Q: What are the two sequences?

A: The target is an HPt domain-containing protein from Terrabacter: MASDGVVGPVCPGLTVDELDPSALTRLASELESDDLARSIAQTYLRMLDTRLTRAASALERRDEVDAMDVLLSLRVSSATVGLVRLESAVLCVIDAVRRGEPDLARERGDSMLGLAPAARHALRSQLERAAPAAFA

The starting binder is a nanobody: QVQLQESGGGLVQAGGSLRLSCAASAADLRIKFMGWYRQAPGKERAAAAAALDGLIANAADSVKGRFTISRDNAKNTVYLQMNSLKPEDTAVYYCAAKVRGTSGLAYWGQGTQVTVSS

Predicted structure:
């Protein structure tokens, strides 16, 4: 068992941190717009449940093209708004899909869905708490 | 290396519409977001809209309700639908892309002129 107890970087297991608090400030700098960064994060929150449900449905139907389309988008957008734990879960689902393990992919997809309430709470709390530049 | 090509600019009367397109030269999963920026004569460049994917896309407050950005991730293409155009919208419009591992917006198009006459 050469890989006993070792998980590669693609599916590293879930971290305890929900949120990277510097991510939204970095996004605003990259976009050159504080208002656009906030608006994008708010749209992410509004669409999160729909996108997670789309991913889980595609996994259940074994529609790998649809699943990968939304999972790759979720990976990028979750990392961008700083939801590091959710991003890790998305990576683990992607790993199972790429390995051709549909039962594992569905199981990990269900775990990913279970992270949504804490992820929404963490990001919403940061947006509500935000004085611009609180992170300086 | 990503290269961006804008199209769809031109001269239009106030109240009219234009649709800008920006195609990336390669499909690259490293593209974090794509956006539209504009620079009016004598003004600093300002963000108009940005998209992380086909579902997470927003227009800036200054053009909200009139401009809609969309992104086709399969084609690595973004579109800017501009409605109810005003002379104040006259500017060079640039497509830009942020890729992971770079500082700021790493790739820019050469720009397309939009001129709105009254």
């Amino acid at each position: 068992m050469a890989s006993d107890g070792v998980v590669g970087p693609v599916c590293p297991g879930l971290t305890v941190d929900e949120l990277d608090p510097s991510a939204l400030t970095r996004l605003a700098s990259e976009l050159e717009s504080d208002d656009l960064a906030r608006s994008i994060a708010q749209t992410y929150l509004r669409m999160l449940d729909t996108r997670l449900t789309r991913a889980a449905s595609a996994l259940e139907r074994r529609d790998e093209v649809d699943a990968m389309d939304v999972l790759l988008s979720l990976r990028v957008s979750s990392a961008t708004v700083g939801l590091v734990r959710l991003e890790s879960a998305v990576l683990c689902v992607i790993d199972a899909v790429r390995r051709g393990e549909p039962d594992l992919a569905r199981e990990r997809g269900d775990s990913m869905l279970g992270l949504a309430p804490a992820a929404r709470h963490a990001l919403r709390s940061q947006l509500e708490r935000a004085a611009p530049a609180a992170f300086a | 290396q990503v290269q961006l090509q804008e199209s769809g600019g031109g001269l239009v009367q106030a109240g009219g519409s234009l649709r800008l397109s920006c195609a990336a030269s390669a499909a690259d999963l490293r593209i974090k977001f794509m956006g539209w920026y504009r620079q009016a004569p004598g003004k600093e460049r300002a963000a108009a809209a940005a998209a992380l994917d086909g579902l997470i896309a927003n227009a800036a407050d200054s053009v909200k309700g009139r401009f809609t950005i969309s992104r086709d991730n399969a084609k690595n293409t973004v579109y800017l639908q501009m409605n109810s155009l005003k002379p104040e919208d006259t500017a060079v419009y640039y497509c830009a892309a942020k890729v992971r591992g770079t500082s700021g917006l790493a790739y820019w198009g050469q720009g397309t002129q939009v001129t709105v006459s009254s």

Q: Where do they meet?

A: On the target's helical stretches Arg26–Leu31, Asp35–Arg51 and Ser73–Thr80, plus a loop at Glu32. Numbering is sequential along each chain, not an antibody scheme. The nanobody's Lys32 and Lys98 form salt bridges with target Glu30, its Arg45 pairs with Glu32, its Phe33 and Tyr37 lie against Leu31, and its CDR2 loop covers Ile40 and Tyr44.

All structures and binding outcomes here are computed, not measured. Each step mutates the template, the best nanobody so far.

Q: CDR2's Leu55 grazes target Thr43, Met47 and Arg51. Does L55I leave predicted binding intact?

A: No, it impairs it. Ile55 settles against target Ile40, Thr43, Tyr44 and Ser77, so added contact does not explain the loss.

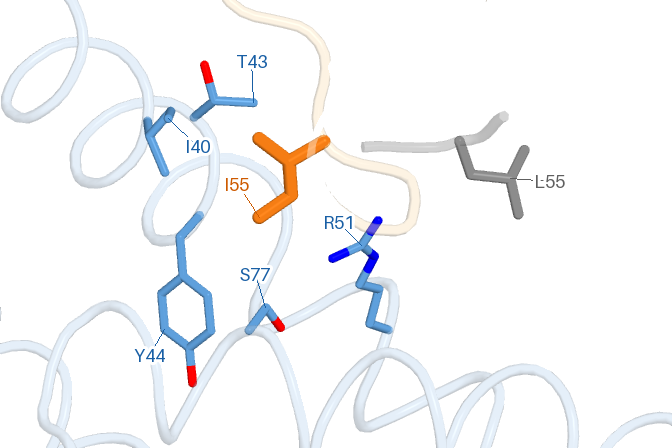
L55I near target Ile40, Tyr44 and Ser77, with old side chains gray, new ones orange and target residues blue. Only one of the repeated predictions is pictured each time, with dashes for its possible hydrogen bonds; a bond that most other predictions lack is treated as absent in the text.

Q: CDR2's Asp53 forms a salt bridge with target Arg51 and a hydrogen bond with Ser73. Is D53L+L55F a stronger or weaker binder than the template?

A: Much weaker, by prediction. Phe55 reaches target Met47, but Leu53 only brushes Ser73 and Val76. Giving up two polar interactions may be the cost.

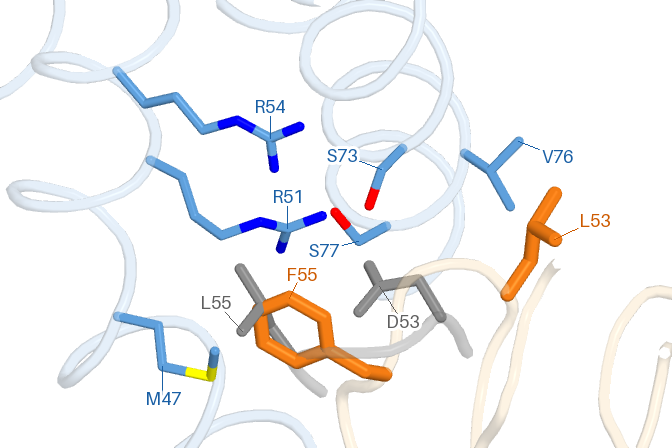
D53L+L55F beside target Met47, Arg51 and Ser73.

Q: In CDR3, Arg100 and Ala106 make no lasting contact. Would R100L+A106K likely compromise the hold on the target?

A: Unlikely; the hold would probably tighten, and this becomes the template. Lys106 bonds to target Glu30's backbone and pairs with Glu32, while Leu100 skims Val76. A positive charge plausibly suits that acidic corner, though neither mutation is tested alone.

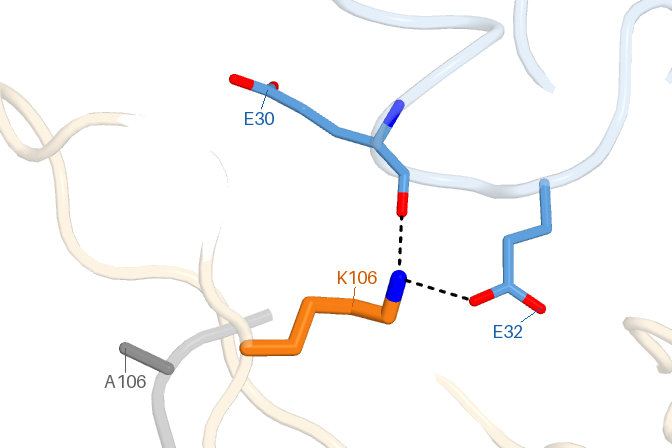
A106K beside target Glu30 and Glu32.

Q: The nanobody's Lys32 pairs with target Glu30, and its Ile56 rests on Ile40, Thr43 and Tyr44. Its Asp53 and Leu55 now touch only lightly. Is K32T+D53L+L55R+I56T worse at binding?

A: Yes, it is predicted to be far worse, and no reliable pose emerges. Losing a salt bridge and hydrophobic cover together may be too much.

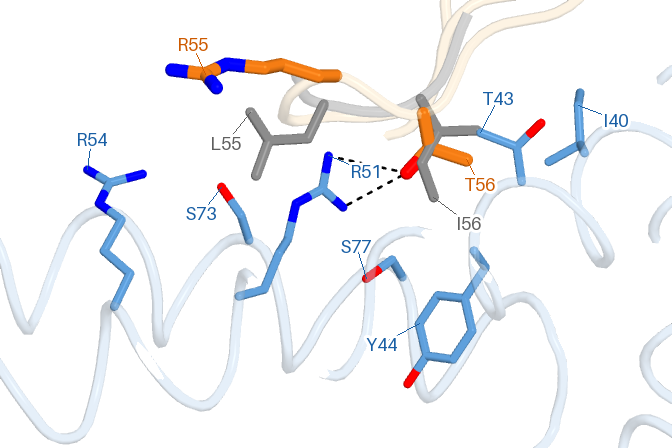
L55R and I56T with target Ile40, Tyr44 and Arg51.

Q: CDR2's Leu52 nestles against target Ile40, Ser77 and Thr80, while CDR3's Lys106 holds Glu30 and Glu32. Does L52R+K106R leave modelled binding intact?

A: No, it impairs it severely. The pose shifts: Arg52 leaves target Ile40 for Leu27 and Glu30, and Arg106 keeps the backbone bond but lacks the Glu32 salt bridge. A charge probably fits poorly in the leucine's largely nonpolar spot.

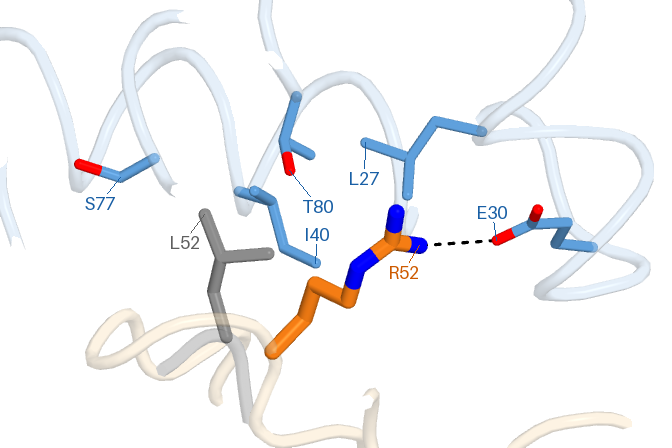
L52R among target Leu27, Glu30, Ile40 and Thr80.

Q: The nanobody's Phe33 covers target Leu27, Glu30 and Leu31, and its Lys98 pairs with Glu30. Its Ala50 grazes Leu31, Leu36 and Ile40, and its Asp53 grazes Ser73. Is F33R+A50W+D53K+K98H stronger or weaker?

A: Far weaker in the prediction, with no trustworthy placement. Charge on the leucine patch or crowding by tryptophan could be responsible, but the four mutations cannot be separated.

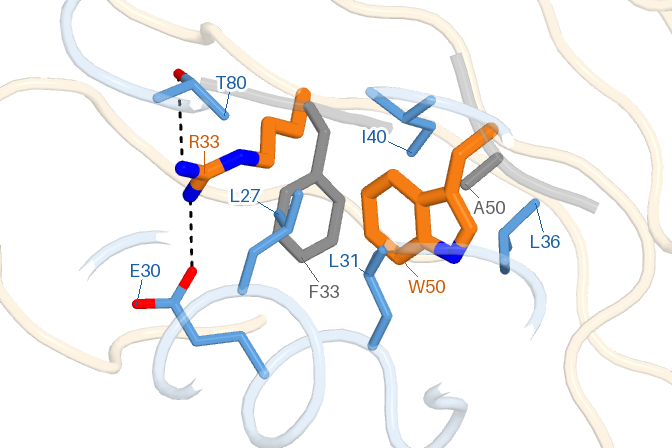
F33R and A50W with target Leu27, Leu31 and Leu36.

Q: Would F33L+L52P, replacing those same phenylalanine and leucine side chains, likely compromise the hold?

A: Yes, probably badly. Leu33 retains only target Leu31, and Pro52 only Ile40. The smaller residues seem to underfill the surface, and proline may also distort CDR2.

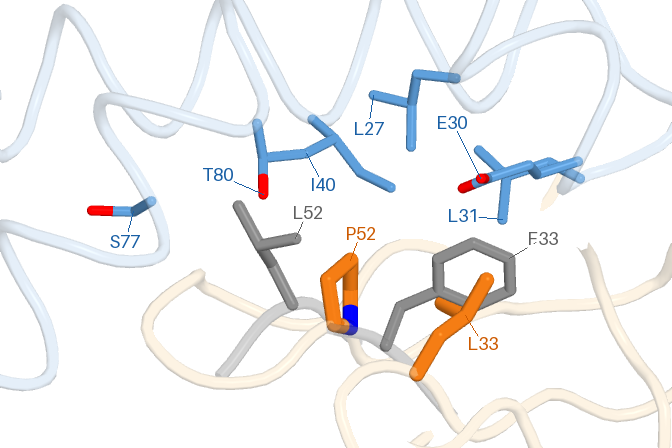
F33L+L52P facing target Leu27, Leu31, Ile40 and Thr80.

Q: CDR1's Ile31 brushes target Val76, next to the nanobody's Lys32 and Phe33 on Glu30. Is I31Y+K32Q+F33R+I56A, which also trims the isoleucine on target Tyr44, worse at binding?

A: Yes, far worse as modelled, and the nanobody shifts. Tyr31 finds target Leu72 and Arg33 pairs with Glu30, but Gln32 and Ala56 contribute little contact. The nanobody's Phe33 and Tyr37 contacts with target Leu31 both disappear, which likely matters.

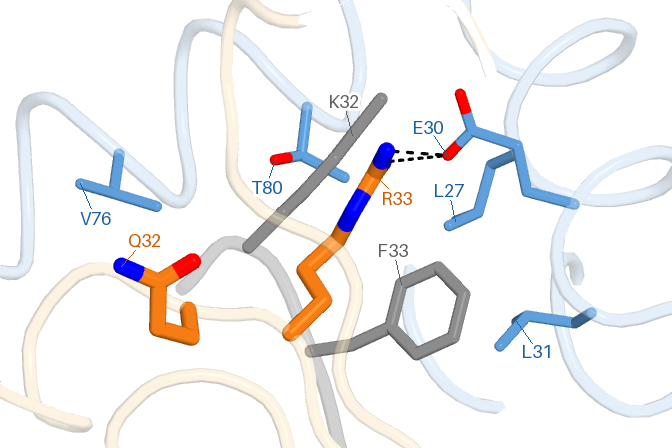
K32Q and F33R around target Leu27, Glu30 and Leu31.

Q: CDR2's Asn58 lies against target Ser39 and Ile40 and hydrogen-bonds to Thr43, which the nanobody's Ile56 also touches. Does I56G+N58F leave predicted binding intact?

A: Yes, essentially untouched, so the template stays. Gly56 makes no steady contact, but Phe58 spreads over target Ser39, Ile40 and Thr43, and the nanobody's Leu55 reaches Ile40 and Ser77. These gains may offset the missing isoleucine.

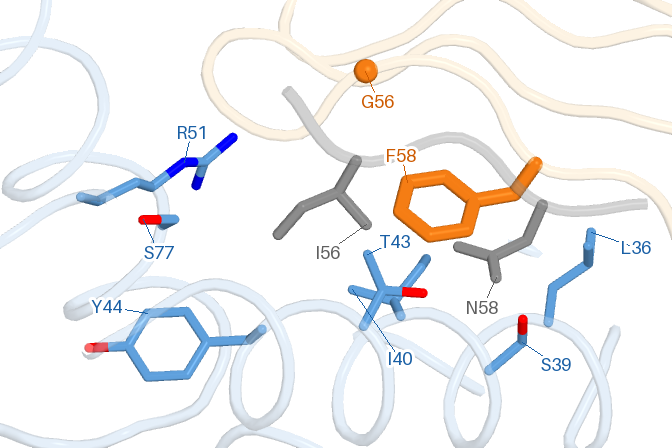
I56G+N58F along target Ser39, Ile40, Thr43 and Tyr44.

Q: Returning to the nanobody's Phe33 on target Leu31, Leu52 on Ile40, and lightly engaged Asp53 and Leu55, is F33Y+L52F+D53L+L55I stronger or weaker?

A: It is expected to be much weaker. Tyr33 bonds to target Glu30's backbone, Phe52 keeps Ile40 and Thr80, Leu53's backbone bonds to Ser73, and Ile55 meets Thr43, Tyr44 and Met47. These contacts do not explain the drop, though L55I has already fared worse alone.

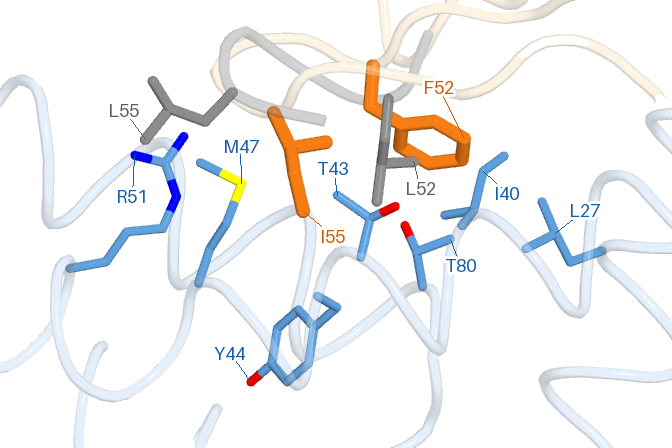
L52F and L55I near target Ile40, Tyr44 and Thr80.

Q: CDR2's Ala59 only just reaches target Leu36. Would A59F likely compromise the hold?

A: Yes, likely to a large degree. The ring gains no further contact, and the nanobody's Ile56 comes off target Ile40. The bulk may disturb CDR2's seating.

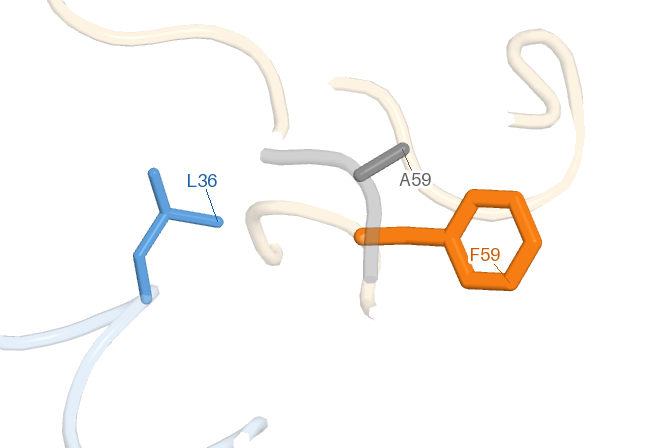
A59F beside target Leu36.

Q: CDR3's Lys98 leans on target Glu30 and forms a salt bridge with it. Is K98V worse at binding?

A: No, it is predicted to be better, and becomes the template. Val98 still rests on target Glu30, now joined by the nanobody's Lys32 side chain and a backbone-directed bond from its Tyr37. Its Asp53 regains target Arg51. With Lys32 and Lys106 nearby, a third lysine may be surplus.

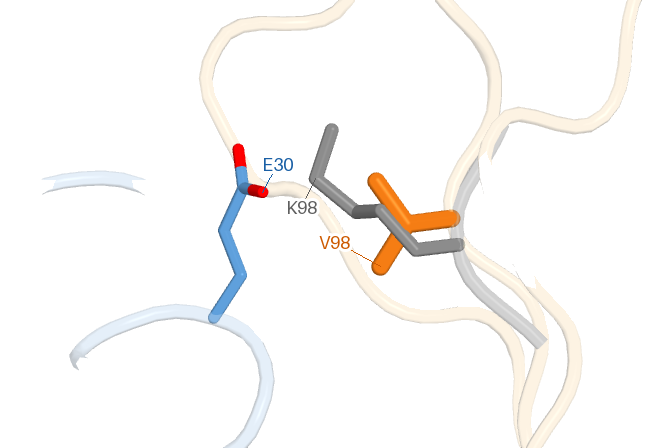
K98V beside target Glu30.

Q: The nanobody's Asn58 still hydrogen-bonds to target Thr43. Does N58F alone leave computed binding intact?

A: No, it impairs it greatly. Phe58 merely skims target Leu36 and Ser39, and Asp53 loses its salt bridge to target Arg51. Since the ring seats well alongside Gly56, the nanobody's Ile56 may be obstructing it, although the template also differs at position 98.

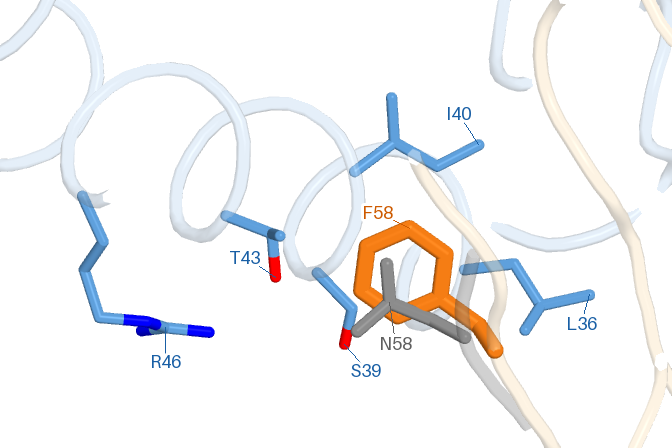
N58F near target Leu36, Ser39 and Thr43.

Q: With the nanobody's Leu52 against target Ile40, Ser77 and Thr80, is L52F alone stronger or weaker?

A: Weaker, the prediction says. Phe52 adds target Leu27 but drops Ser77, and the nanobody's Lys32 lies less closely on Glu30. The ring may be the wrong shape here.

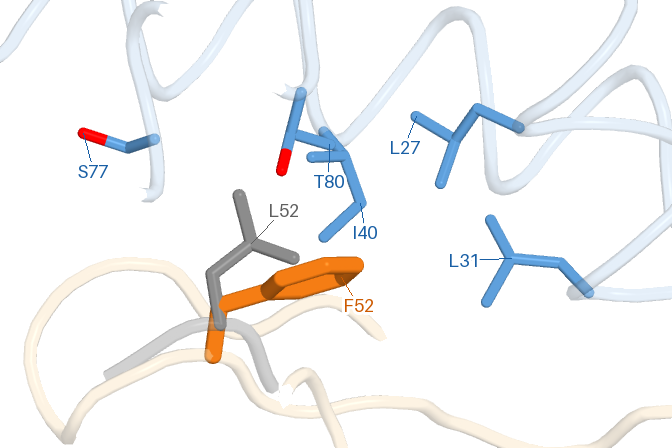
L52F among target Leu27, Ile40, Ser77 and Thr80.

Q: Would L52V+D53N, changing that leucine and the aspartate paired with target Arg51, likely compromise the hold?

A: Yes, it would probably loosen. Val52 keeps the leucine's partners, and Asn53 touches target Val76 and bonds through its backbone to Ser73. The shorter side chain or the lost salt bridge could be responsible.

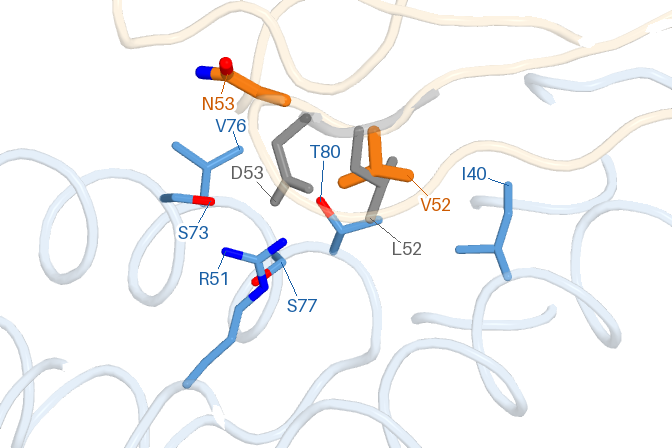
L52V+D53N near target Ile40, Arg51, Ser73 and Val76.

Q: CDR1's Asp28 has no lasting target contact. Is D28E worse at binding?

A: No, it is predicted to be equivalent, and the template stays. Glu28 is just as unengaged, so the extra length presumably matters little.

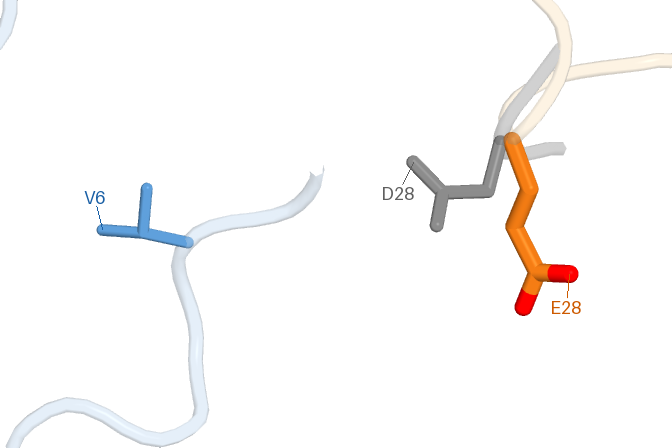
D28E with target Val6.

Q: CDR1's Arg30 sits near a like charge, target Arg75. The nanobody's Asp53 pairs with Arg51, its Ile56 spans Ile40 to Arg51, and its Asn58 bonds to Thr43. Does R30I+D53N+I56G+N58F leave predicted binding intact?

A: Yes, and it improves it, giving a new template. Ile30 brushes target Arg75 and Val76, Asn53 rests on Val76, and Phe58 covers Ser39, Ile40 and Thr43. Gly56 makes no steady contact, but the nanobody's Leu55 reaches target Tyr44 and Ser77, and its Gly54 backbone bonds to Arg51. Relieved repulsion and a repacked CDR2 plausibly help, though no single mutation can take credit.

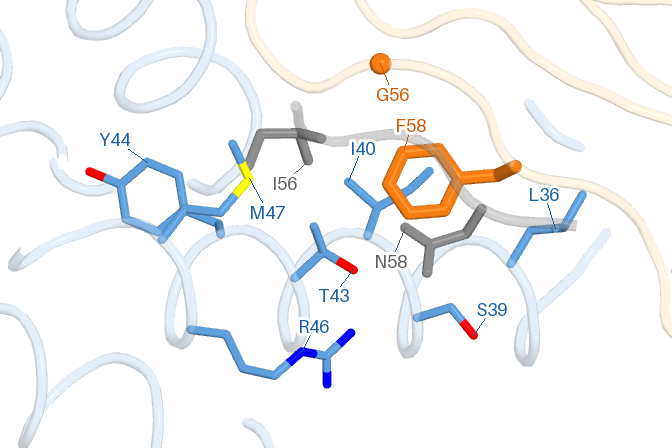
I56G and N58F along target Ser39, Ile40, Thr43 and Tyr44.

Q: Which design is best overall?

A: That one, carrying R30I+D53N+I56G+N58F+K98V+R100L+A106K. It is predicted to bind far better than the start, with a confidently modelled interface.

Its sequence is: QVQLQESGGGLVQAGGSLRLSCAASAADLIIKFMGWYRQAPGKERAAAAAALNGLGAFAADSVKGRFTISRDNAKNTVYLQMNSLKPEDTAVYYCAAVVLGTSGLKYWGQGTQVTVSS

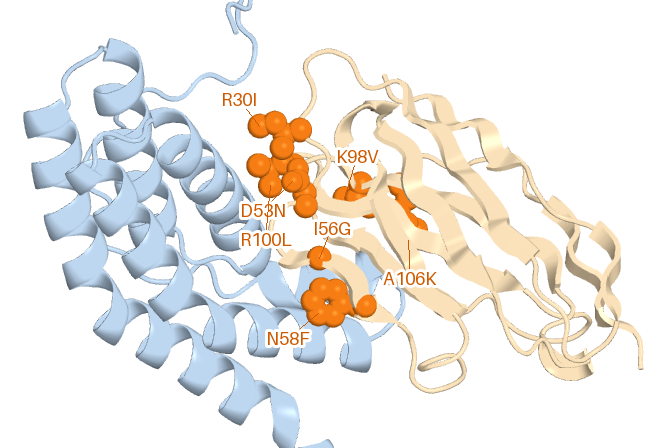
The final complex, target pale blue and nanobody pale orange, with side chains that differ from the start as orange spheres.

Q: What does this target want from a binder?

A: Around target Glu30 and Glu32, the predictions favor the nanobody's Lys32, Arg45 and Lys106 as positive partners, with valine preferred over another lysine at 98. The target's Leu27 and Leu31 patch suits aromatic cover, supplied by the nanobody's Phe33, with Tyr37 helping on Leu31.

On the Ile40 and Tyr44 face of the target, they favor nanobody leucines at 52 and 55, and phenylalanine at 58 only when accompanied by glycine at 56. The best designs keep a small polar residue at nanobody position 53, and the top one has no positive charge at 30, near target Arg75.

They disfavor bulk at nanobody position 59, isoleucine at 55 and phenylalanine at 52. Every variant replacing the nanobody's Lys32 or Phe33, or putting leucine at 53, also fares far worse, though always with other mutations present. More contacts alone do not ensure better predicted binding.